# Editing a minibinder for a WXG100 family protein

The target is a WXG100 family type VII secretion target from Bacillales, possibly a single domain of it.

Target sequence: MAGNVINSPEAVRQYSQQINKGSQALEQILKQLQSAHASVGSTWKDAQHAKFGEELNHLISQIKSTIPAFEQYRNHLNKKASILDDYLR

Starting binder, 82 residues: SIEEEFEELLELLEEIEEDAEEEGNDEAANEARTLKDLVEVLMFLFNDIDDPEFKERLANLADVDPDFAEKFKKYFGEEEDD

Backbone model:
């Protein structure tokens, strides 16, 4: 038995899978927001549509700068699980 | 901070929704509400994505909001049900 929660290959993989599912959900919601913004362009006042678009694009840019970090961390966890598998065989 | 940007975006959507309701533009108001829902889901996911209790928090949100629960199943898929 490992000395802490993250020392078993299975626990590492479960956490890695949670990060992957969360990152995929973020990407899907971002795409839906961009699509929804485009679709309301004929319904909303031009000034409202433009202001919302500016703030949305800024937010998306900030979120997209963090998604690669989540993927790098997930990859790190998967490599850690593989190393643990080799030692526990 | 990114939290302040989420709040500013939600506040802007509330202003758009209220303006549309005052003008009787139901379509624009409904669209603003849908976007508020999406922004709130995004805010929750972003703030909790690296939390070891991530799955538990998302399940709790699904219990509180039935409309979100249907969207949650679409995007996360459930490995176990109850």
């Amino acid at each position: 038995m490992a000395g802490n929660v993250i020392n078993s290959p299975e626990a590492v993989r479960q956490y890695s899978q949670q990060i992957n599912k969360g990152s995929q959900a973020l990407e899907q919601i971002l795409k839906q927001l961009q699509s929804a913004h485009a679709s309301v362009g004929s319904t909303w006042k031009d000034a409202q549509h433009a202001k919302f678009g500016e703030e949305l694009n800024h937010l998306i840019s900030q979120i997209k700068s963090t998604i690669p970090a989540f993927e790098q961390y997930r990859n790190h966890l998967n490599k850690k699980a593989s190393i643990l598998d080799d030692y526990l065989r | 901070s990114i939290e302040e940007e989420f709040e500013e975006l939600l506040e802007l959507l509330e202003e758009i929704e209220e303006d549309a309701e005052e003008e009787g533009n139901d379509e624009a108001a409904n669209e603003a509400r849908t976007l508020k829902d999406l922004v709130e889901v995004l805010m929750f996911l972003f703030n909790d994505i690296d939390d070891p209790e991530f799955k538990e928090r998302l399940a709790n949100l699904a219990d509180v909001d039935p409309d979100f629960a249907e969207k949650f199943k679409k995007y996360f898929g459930e490995e176990e049900d109850d």

The site is mostly helical, with a loop carrying the target's T43, W44 and K45. At the start, binder helix 1 runs from that loop toward the target's Q62, while helix 2 follows the target's G22 to A36 stretch. Nothing here is measured: all structures and effects on binding come from a model. Edits are always to the binder, and each candidate is compared with the running best, initially the starting design.

## Helix 2

What does F46E do?

Prediction: The candidate is far less likely to bind, by the model. Binder F46 rests against the target's L26, I63 and T66, and with glutamate no reliable binding arrangement emerges. Losing the ring and putting a charge on this mostly nonpolar patch probably both cost something.

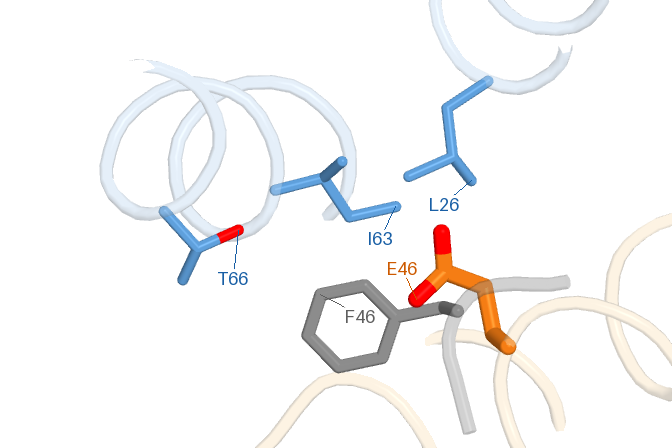
F46E laid onto the earlier pose near L26, I63 and T66, with the old side chain gray, the new one orange and target residues blue. In every panel, a dashed line is a polar contact in that particular model; some don't hold up in repeat predictions, and the text doesn't count them.

How does A32I fare?

Prediction: It ranks far worse. Binder A32 only grazes the target's W44, and isoleucine leaves the binder's placement uncertain. A lightly contacting alanine may simply have no room to grow.

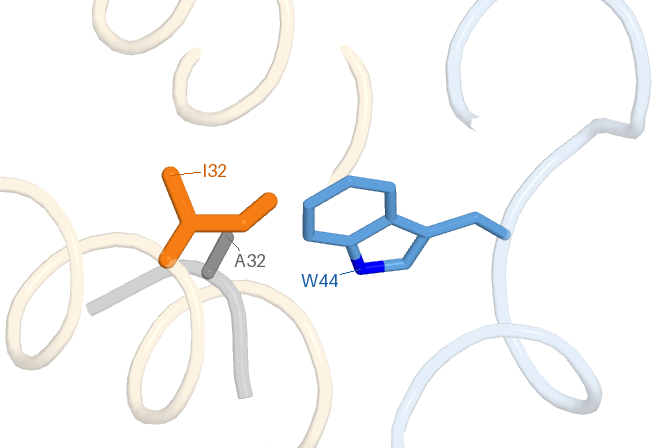
A32I beside the target's W44.

And A32M, at the same position?

Prediction: This edit is predicted to be very harmful, again without a dependable docking. Methionine is unbranched and flexible, so bulk near the target's W44 is a likelier explanation for both results than isoleucine's branching.

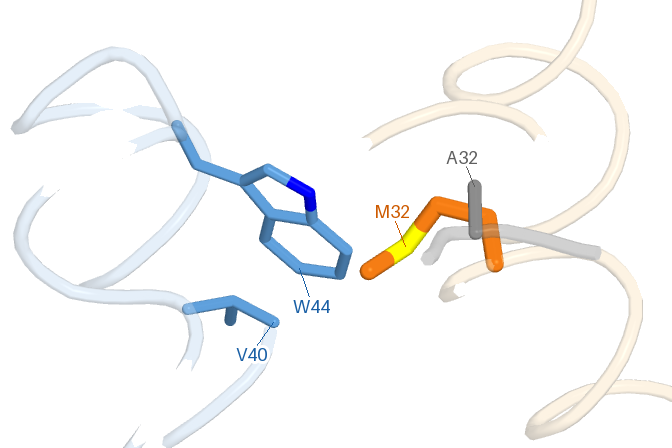
A32M laid onto the earlier pose near the target's V40 and W44.

What follows from L42K?

Prediction: The candidate is inferior by the score. Binder L42 nestles among the target's I29, L30, L33 and I63, whereas the lysine version cannot be placed with confidence. These hydrocarbon side chains offer a charge no partner.

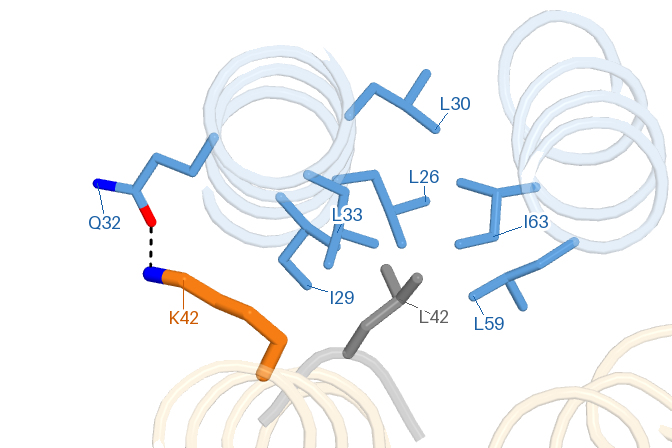
L42K among target residues including I29, L30, L33 and I63.

What about L42V?

Prediction: It also ranks worse, with its position on the target unresolved. Valine is nonpolar but shorter, and less suited to a helix. Together, the two edits suggest that this pocket needs both leucine's reach and its nonpolar tip.

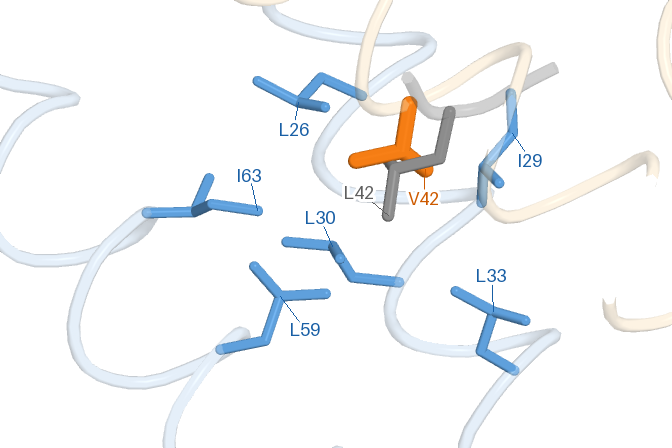
L42V near the target's I29, L30, L33 and I63.

## Helix 1

How does L9I compare?

Prediction: By the model, it is less likely to bind. Binder L9 lies against the target's F52, E55 and L56, and isoleucine yields no trustworthy arrangement. The two are the same size, so branching next to the backbone may spoil the fit or weaken the helix.

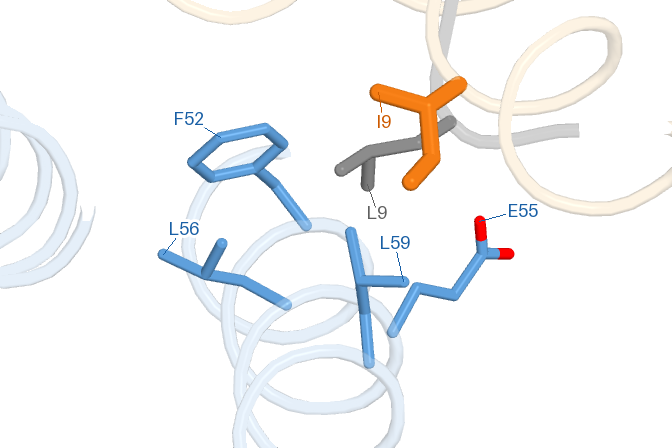
L9I laid onto the earlier pose by the target's F52, E55, L56 and L59.

What does L12M change?

Prediction: The edit is predicted to stabilize the complex, and it enters the running best. Methionine keeps leucine's contacts with the target's K51 and F52 and also reaches E55, plausibly because it is longer and more flexible. Binder L9 now touches the target's L59 as well, although binder E5 comes close to the like-charged target E55.

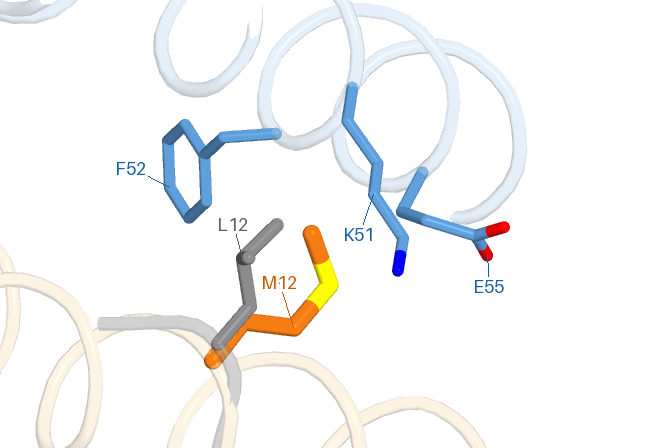
L12M next to the target's K51, F52 and E55.

## Across the binder's helices

What happens with F6Q and E31K together?

Prediction: The pair ranks far worse. Binder F6 covers the target's L59, while E31 touches the target's V40 and T43 and hydrogen-bonds to the latter. After the edits, the model finds no convincing placement. Losing nonpolar cover, losing the hydrogen bond or reversing the charge could each contribute, and their effects cannot be separated.

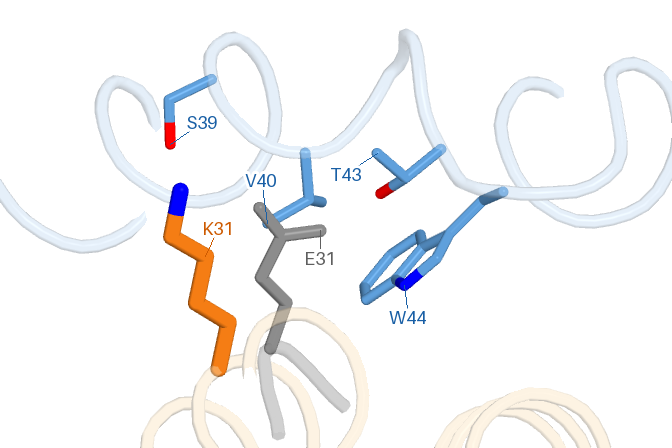
E31K near the target's S39, V40, T43 and W44.

And R57K combined with L58Y, in helix 3?

Prediction: This candidate is greatly inferior by the score, and its binding geometry is uncertain. Beforehand, binder R57 only brushes the target's I6 and Y15, and L58 leans on the target's Y73 and L77. Tyrosine may crowd that spot, or lysine may miss something that arginine's broad tip supplies, but neither edit is tried alone.

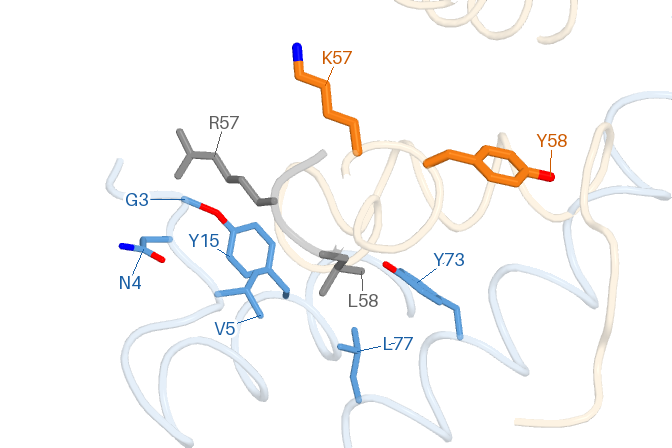
R57K and L58Y laid onto the earlier pose near target residues including Y15, Y73 and L77.

## Position 5 and the region around target F70

What is the effect of E5R?

Prediction: It is predicted to be harmless but brings no clear gain, so it is not kept. Binder E5 hydrogen-bonds to the target's H58 and sits near the negative E55. Arginine instead forms a salt bridge with target E55, lies along H58 and L59, and hydrogen-bonds to Q62. These attractive-looking contacts do not explain the flat result, though exposed salt bridges often add little because water competes for the charges.

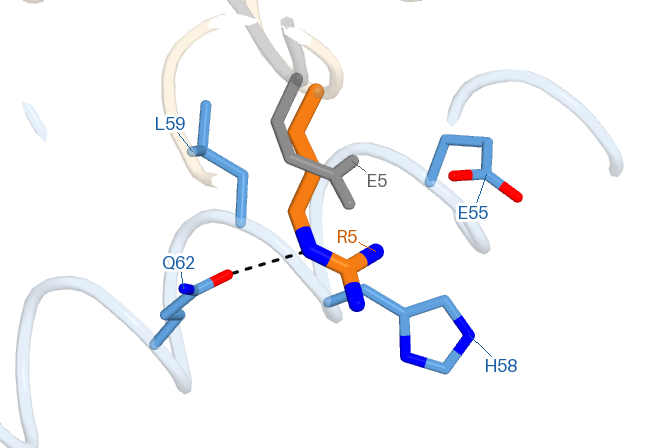
E5R with the target's E55, H58, L59 and Q62.

How does I49S turn out?

Prediction: The edit is predicted to destabilize the complex. Binder I49 meets the target's G22, L26 and F70, while serine just skims F70. Binder L38 also loses the target's Q32, and binder L45 the target's L26. A small polar side chain seems to leave this patch underfilled and loosen the rest of helix 2.

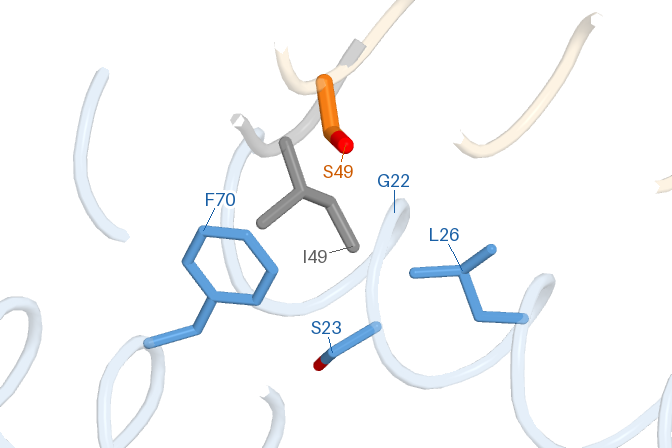
I49S by the target's G22, S23, L26 and F70.

What do E5R and D50L do as a pair?

Prediction: The candidate ranks better and becomes the running best, carrying both edits along with L12M. Binder R5 again pairs with the target's E55, touches L59 and hydrogen-bonds to Q62. In the loop after helix 2, binder L50 settles onto the target's F70, which aspartate hardly reaches. Helix 3 gains contacts too: binder F54 with target F70, and binder L61 with target Y73 and H76.

Since E5R alone changes little, D50L is the likely source of the gain, a leucine suiting an aromatic ring better than a charge does. It may still depend on the arginine, as it is not tried without it.

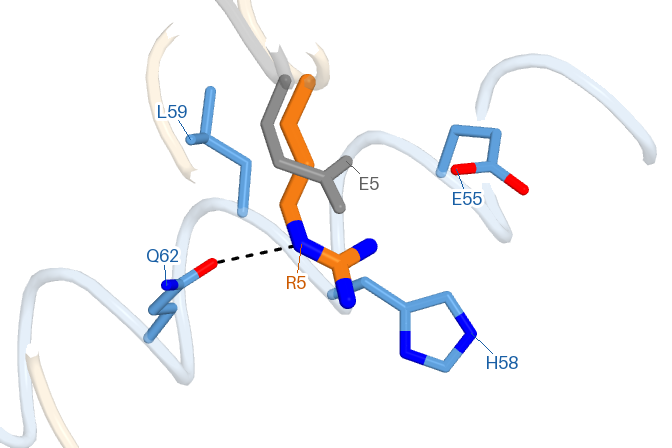
E5R shown against the target's E55, H58, L59 and Q62.

## Helix 3 and the neighboring part of helix 2

Where does L61I leave the design?

Prediction: It ranks worse. Isoleucine touches the target's Y73 and H76 just as leucine does, but binder F46 loses the target's T66. The local contacts do not account for the drop; the different branching may shift how the helices sit.

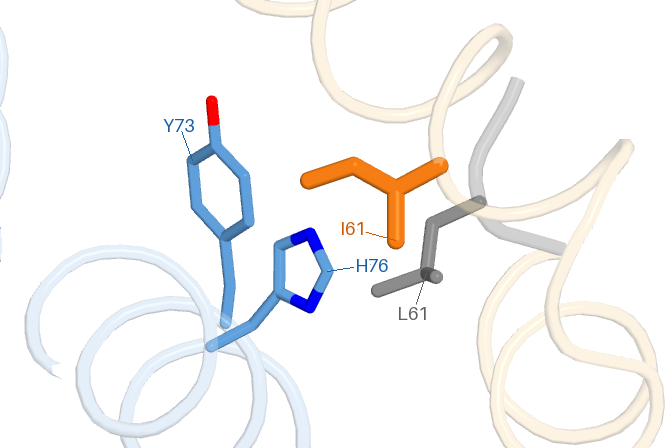
L61I beside the target's Y73 and H76.

What comes of L45F?

Prediction: The model makes this candidate less likely to bind. Phenylalanine retains leucine's contacts with the target's A25 and L26 and adds G22 and I29, while binder V41 loses its hold on target I29. The ring may be displacing its neighbor, so touching more residues need not mean fitting better.

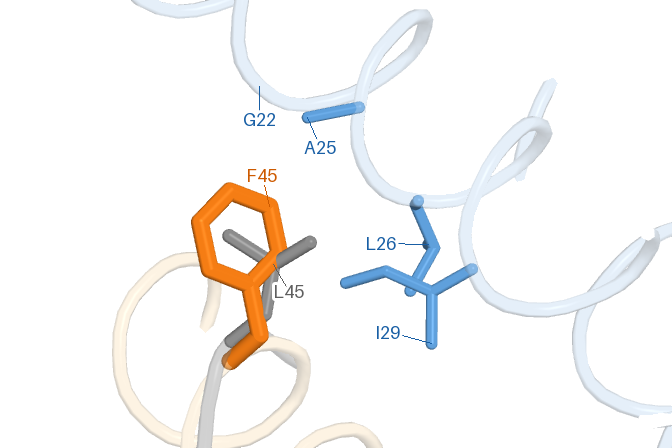
L45F along the target's G22, A25, L26 and I29.

What does E53T do?

Prediction: It ranks about the same and is not carried forward. Binder E53 has only a glancing contact with the target's N4, and threonine makes no consistent contact. This position appears to contribute little.

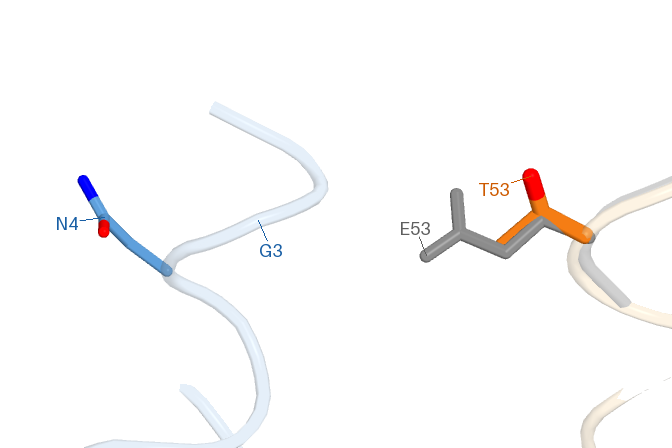
E53T near the target's G3 and N4.

## Helices 1 and 4

How do I2V and F68H fare together?

Prediction: The combination is predicted to be strongly harmful. Binder I2 touches the target's L59, Q62 and I63, of which valine keeps only Q62. Binder F68 lies against the target's A69, Q72 and Y73, whereas the more polar histidine finds no lasting partner. Binder F54 also leaves target F70, and binder L61 leaves target Y73 and H76. Both edits remove nonpolar contact, so neither can be singled out.

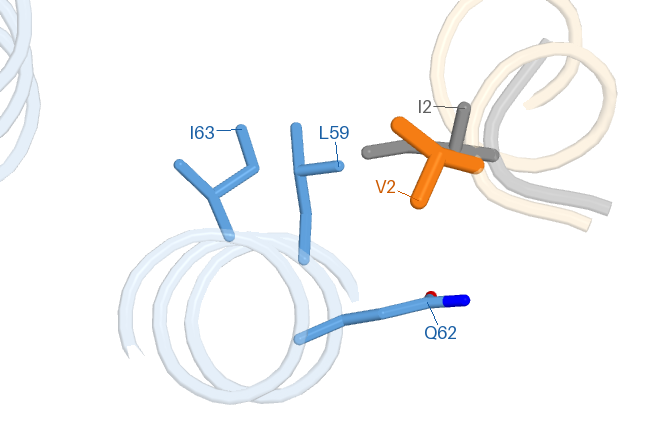
I2V near the target's L59, Q62 and I63.

## The resulting interface

The best design overall carries E5R, L12M and D50L. It ranks far better than the start, and its predicted interface is confident.

Final sequence: SIEERFEELLEMLEEIEEDAEEEGNDEAANEARTLKDLVEVLMFLFNDILDPEFKERLANLADVDPDFAEKFKKYFGEEEDD

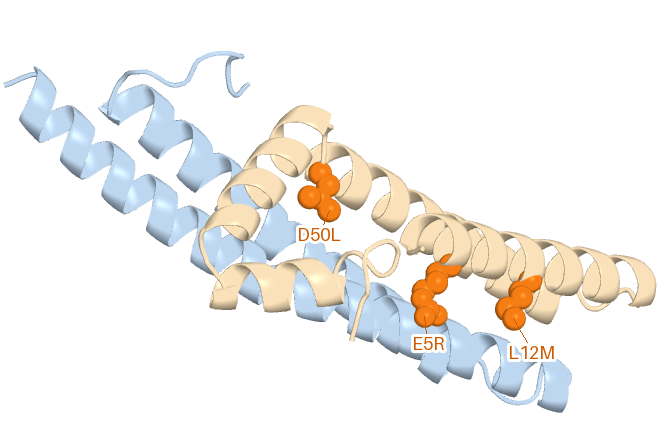
The whole final complex, with the target pale blue, the binder pale orange and side chains that differ from the start as orange spheres.

What does this target want from a binder?

The predictions favor a continuous nonpolar face with closely fitted side chains. On binder helix 2, that means leucine at 42 and 45, phenylalanine at 46 and isoleucine at 49, covering the target's surface around L26, I29 and I63. Leucine at 50 extends the cover over target F70, and position 32 is best left as alanine beside target W44. On helix 1, they favor leucine at 9 and methionine at 12 against target F52 and E55, and on helix 3, leucine at 61 against target Y73 and H76.

Binder I2, F6, E31, R57, L58 and F68 are prudent to keep, though the evidence comes only from paired edits. Position 5 accepts glutamate or arginine, and 53 glutamate or threonine.

The predictions argue against charges at 42 or 46, smaller side chains at 42 or 49, extra bulk at 32 or 45, and isoleucine in place of leucine at 9 or 61.